# Side-chain edits in a minibinder against TsaE

The target was the bacterial tRNA threonylcarbamoyladenosine biosynthesis protein TsaE.

Target sequence: MGEKHDIELATGGEQETREVGERLGRVLQRGDVVLLSGDLGTGKTCLVQGIGRGLECQAPVTSPSFVLMNEYDGRERLFHVDLYRMEDVEELDELGLWDYPEQGILVIEWPERGAELLPGDGLVIELRYGDFDRQRRLRFLPRGPRGAALVEALGVA

Starting binder sequence: PIVTVKGRRLRIELTKEEFAVLSRYPEANYGVQPVQTDEGLKPFVALKVAYDPYRIIIYGRQL

However plausible, all structures and binding effects described here were computed, not measured.

## Trial 1: L47T, Y51R

The L47T/Y51R variant was predicted to bind worse than the starting design, which remained the template. In binder strand 4, Leu47 and Tyr51 had formed backbone hydrogen bonds with target Leu68 and Glu71, and the tyrosine had rested against target Asn70 and Tyr72. The variant could not be placed reliably, and neither edit could be singled out.

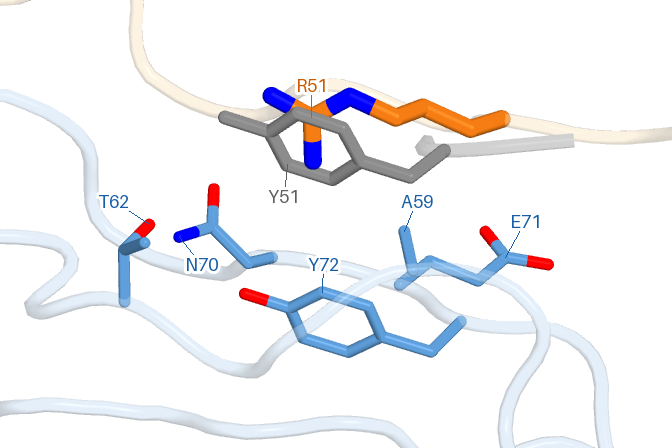
Y51R near target Asn70, Glu71 and Tyr72, with the old side chain gray, the new one orange and target residues blue. Each close-up shows one of several predicted models, with close polar atoms joined by dashes; the text goes by what most predictions agree on, which may be fewer bonds.

## Trial 2: V45R, K48R

What V45R and K48R produced was tighter predicted binding, and both entered the template. In strand 4, Val45 had lacked a steady partner, whereas Arg45 formed salt bridges with target Glu87 and Glu91. Arg48 kept the lysine's links to target Glu71 and Tyr100. The added charge pairing was a likely explanation, though the edits were not separated.

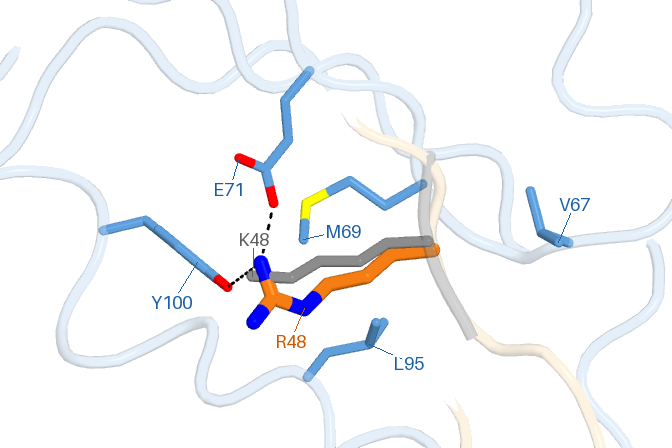
K48R beside target Met69, Glu71, Leu95 and Tyr100.

## Trial 3: Y30R

Relative to the template, Y30R was expected to bind about the same, and it was not kept. This loop position lost most of its contact with target Phe66, but binder Ala46, Val49 and Ile58 now met that ring, perhaps compensating.

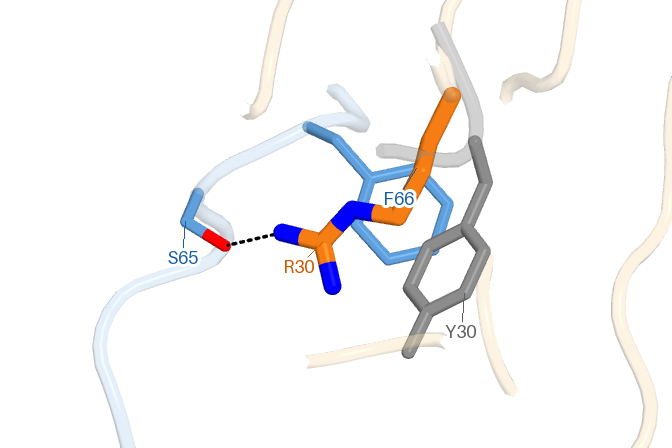
Y30R near target Ser65 and Phe66.

## Trial 4: R48F

The R48F variant was predicted to bind far worse and was dropped. Arg48 had lain against target Met69 and Leu95, paired with Glu71 and hydrogen-bonded to Tyr100. Phenylalanine can supply neither polar interaction, which may explain why no dependable binding arrangement emerged.

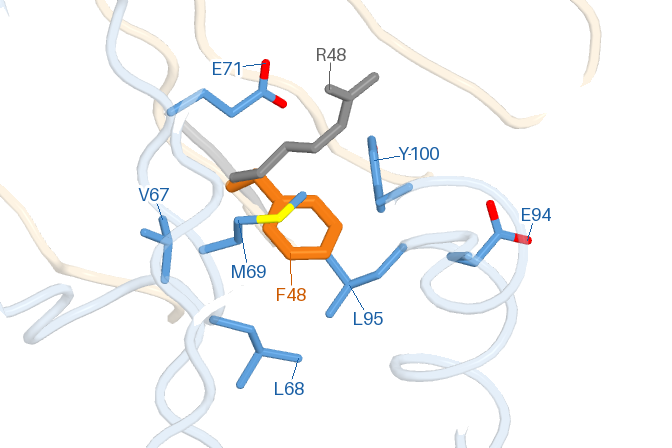
R48F overlaid on the template's pose, near target Met69, Glu71 and Tyr100.

## Trial 5: R9A, A50L

Together, R9A and A50L gave much weaker predicted binding, and the template stood. Arg9, in strand 2, had paired with target Glu94, while Ala50 had touched target Glu71. Lost charge or added bulk could have been responsible, but the modelled complex was too uncertain to tell.

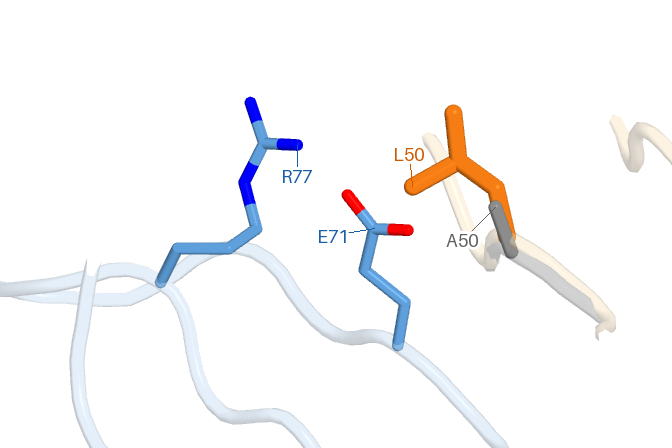
A50L near target Glu71 and Arg77.

## Trial 6: P26L

Compared with the template, P26L was expected to bind far better, and it was adopted. In the template's helix 1, Pro26 had made no steady target contact, whereas Leu26 packed against target Phe66. Binder Ser23 and Ala46 also met that ring, and Glu27 hydrogen-bonded to target Ser65. The larger hydrophobic side chain probably helped enclose Phe66, and removing proline may also have steadied the helix.

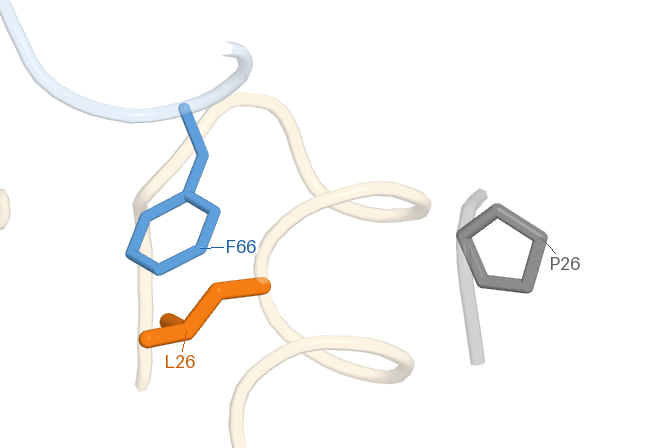
P26L beside target Phe66, with the earlier binder overlaid on the variant's pose.

## Trial 7: E27M, A46L, L47F

The E27M/A46L/L47F variant bound worse in the prediction and was set aside. Met27 and Leu46 still touched target Phe66, but binder Ser23 no longer did, and the hydrogen bond to target Ser65 disappeared. Phe47 kept its backbone bonds while its packing shifted from target Glu94 to Leu95. The extra hydrophobic bulk apparently did not repay the losses.

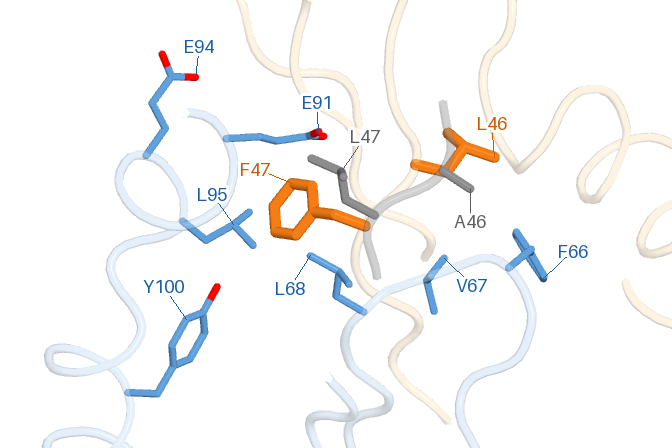
L47F and A46L among target Phe66, Leu68, Glu94 and Leu95.

## Trial 8: E27K, Y51F, D52E

What E27K, Y51F and D52E produced was essentially unaltered predicted binding, so none was retained. Phe51 preserved the tyrosine's contacts, suggesting that the hydroxyl was dispensable. Lys27 lost the bond to target Ser65. Glu52 gave up a salt bridge with target Arg77 but eased a close approach to the like-charged Asp73, so gains and losses may have cancelled.

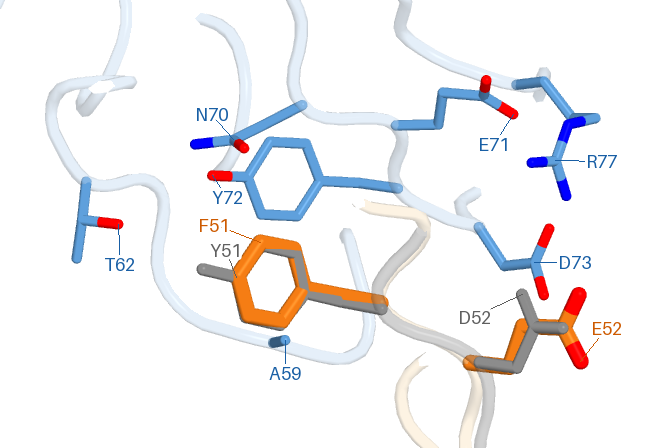
Y51F and D52E near target Asn70, Tyr72, Asp73 and Arg77.

## Trial 9: A46G, R48M

Against the template, A46G with R48M was expected to bind far worse, and the pair was discarded. No trustworthy complex was obtained. Glycine removed the methyl group beside target Phe66, and methionine could not form a salt bridge with target Glu71. The result echoed R48F, although glycine might also have loosened strand 4.

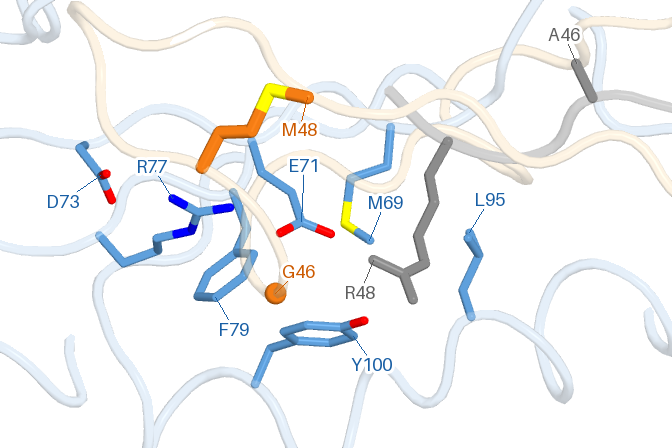
R48M and A46G overlaid on the template's pose, with target Met69, Glu71 and Tyr100.

## Trial 10: Y30R, R48K, R61I

The Y30R/R48K/R61I variant was predicted to bind better and became the template. Tyr30 had by now only grazed target Arg85, whereas Arg30 paired with target Glu87. Lys48 held target Glu71 and hydrogen-bonded to Tyr100. In strand 5, Ile61 still touched target Glu94, while binder Arg9 supplied the salt bridge. Y30R had been neutral earlier, so the gain presumably depended on its changed surroundings or the accompanying edits.

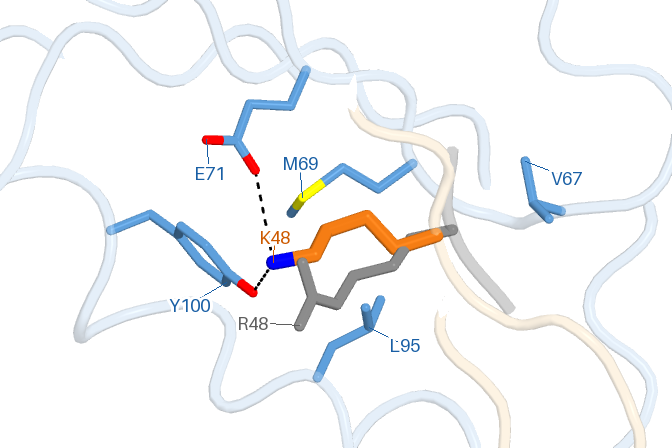
R48K beside target Met69, Glu71 and Tyr100.

## Trial 11: R9K, Q33I, Y51F

R9K, Q33I and Y51F left predicted binding about the same and were not carried forward. Lys9 lost the bridge to target Glu94, which therefore seemed nonessential. Position 33, in strand 3, had no steady target contact in either form, and Phe51 again reproduced the tyrosine's contacts.

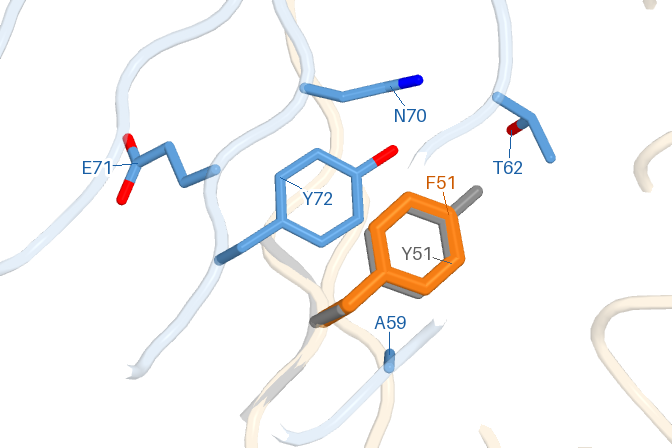
Y51F near target Asn70, Glu71 and Tyr72.

## Trial 12: S23A, R45Y, K48R

Relative to the template, S23A/R45Y/K48R was expected to bind worse, and it was dropped. Ala23 and Arg48 kept their predecessors' contacts. Tyr45 replaced the salt bridge to target Glu91 with a hydrogen bond and lost touch with Glu87, making the missing charge a plausible but unproven cause.

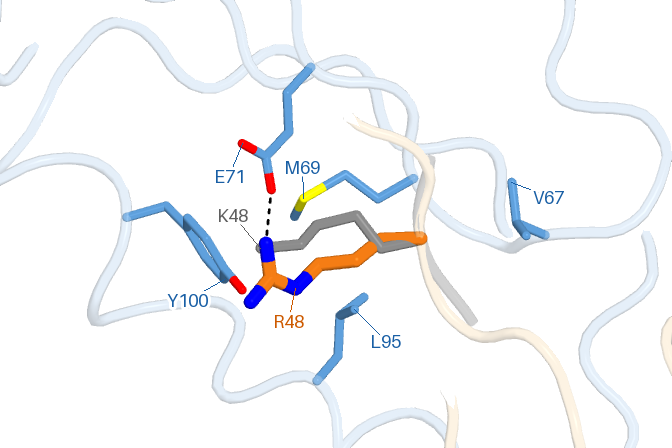
K48R near target Met69, Glu71 and Tyr100.

## Trial 13: V49H

The V49H variant was predicted to bind far worse and was rejected. In strand 4, Val49 had nestled against target Phe66 and Val67 while its backbone bonded to Met69 and Glu71. The variant had no reliable placement. A larger, more polar histidine probably fitted poorly where a compact, strand-favoring valine had sat.

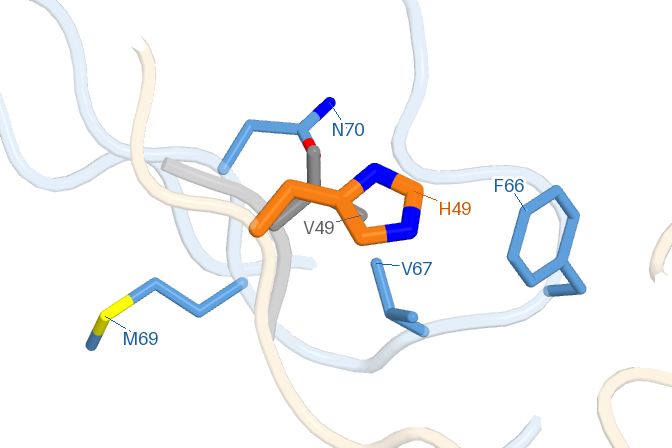
V49H among target Phe66, Val67, Met69 and Asn70.

## Trial 14: V49H, Y51Q

What V49H and Y51Q produced was far weaker predicted binding, leaving the template unchanged. Glutamine removed the ring that had lain against target Asn70 and Tyr72, and the complex was again uncertain. Because V49H alone had caused a large loss, little could be inferred about Y51Q.

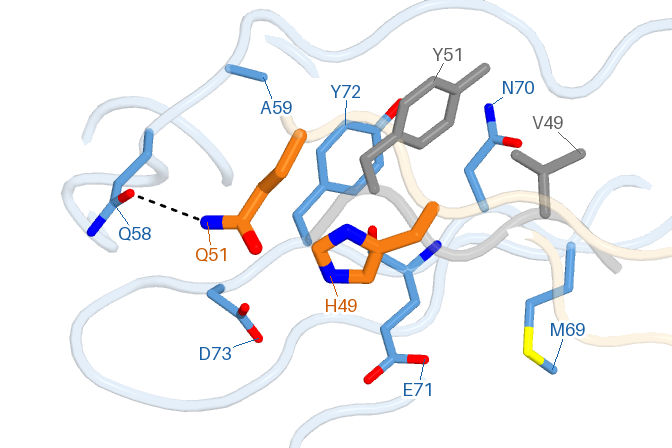
Y51Q and V49H near target Met69, Asn70, Glu71 and Tyr72.

## Trial 15: R45D, Y51N

Compared with the template, R45D/Y51N was expected to bind far worse, and it was not kept. No convincing arrangement was found. Asp45 would have brought negative charge toward target Glu87 and Glu91, while Asn51 lacked the ring that had met target Tyr72. Either change could have contributed.

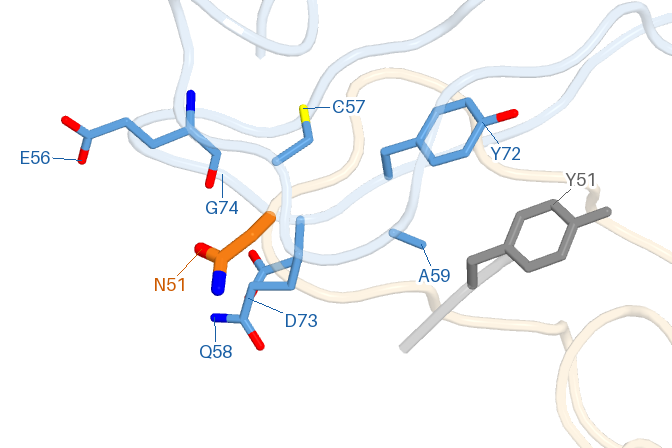
Y51N overlaid on the template's pose, near target Gln58, Ala59 and Tyr72.

## Trial 16: V32R, D52E

The V32R/D52E variant bound better in the prediction and became the template. In strand 3, Val32 had lacked a steady partner, whereas Arg32 formed a salt bridge with target Glu87. Glu52 lost the bridge to target Arg77 and only brushed Asp73. Binder Arg45 traded packing against target Glu91 for a hydrogen bond to the Phe66 backbone. The new polar contacts may have outweighed the losses.

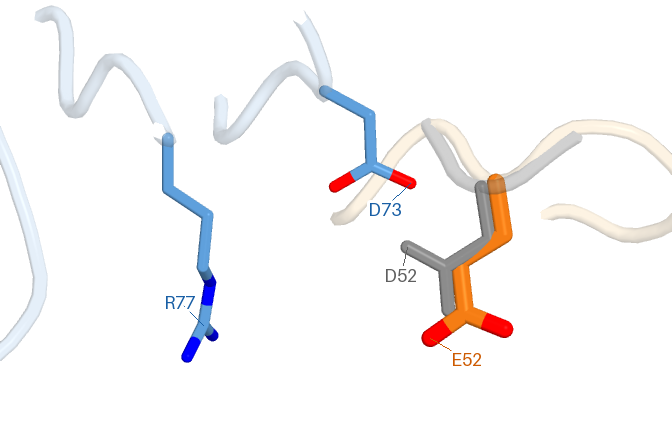
D52E near target Asp73 and Arg77.

## Trial 17: R45Y, A46F

Together, R45Y and A46F gave weaker predicted binding and were discarded. Tyr45 touched target Glu91 but lost both that salt bridge and the bond to the Phe66 backbone, while Phe46 maintained packing against Phe66. Binder Arg32 lost its bridge to target Glu87, and binder Arg30 approached target Arg85, suggesting poorer charge matching overall.

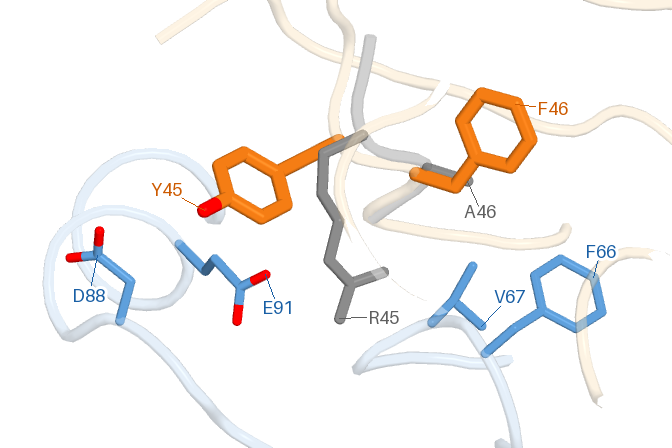
R45Y and A46F near target Phe66, Val67, Asp88 and Glu91.

## The final design and the target's preferences

The best design came from trial 16 and was predicted to bind far better than the start. It carried P26L, Y30R, V32R, V45R, D52E and R61I.

Final sequence: PIVTVKGRRLRIELTKEEFAVLSRYLEANRGRQPVQTDEGLKPFRALKVAYEPYRIIIYGIQL

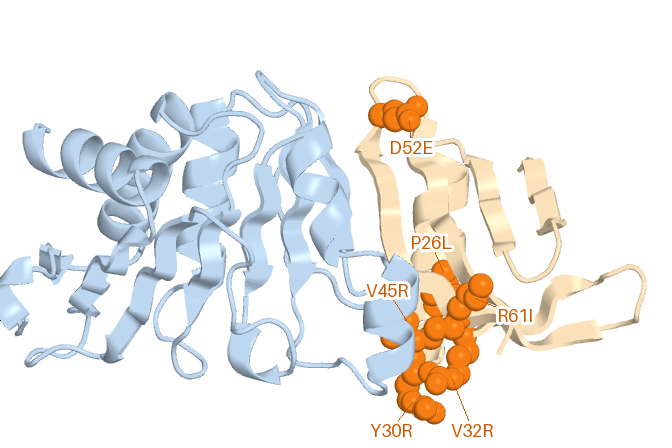
The final complex, with the target pale blue, the binder pale orange and side chains that differ from the start as orange spheres.

The predictions favored a binder strand whose Leu47, Val49 and Tyr51 backbones paired with target Leu68, Met69 and Glu71. Along that strand, they favored lysine or arginine at 48, valine at 49 and an aromatic ring at 51. Target Phe66 was best served by a largely hydrophobic surround of binder Phe19, Ser23, Leu26, Ala46 and Val49, with Leu26 giving the clearest single gain. The target's acidic Glu87 and Glu91 appeared to suit arginines at binder positions 30, 32 and 45, although each entered the template alongside other edits.

The clearest substitutions to avoid were phenylalanine at 48 and histidine at 49. Less directly, combined edits argued against methionine at 48, tyrosine or aspartate at 45, nonaromatic polar residues at 51, and bulky replacements for Ala46 or Ala50.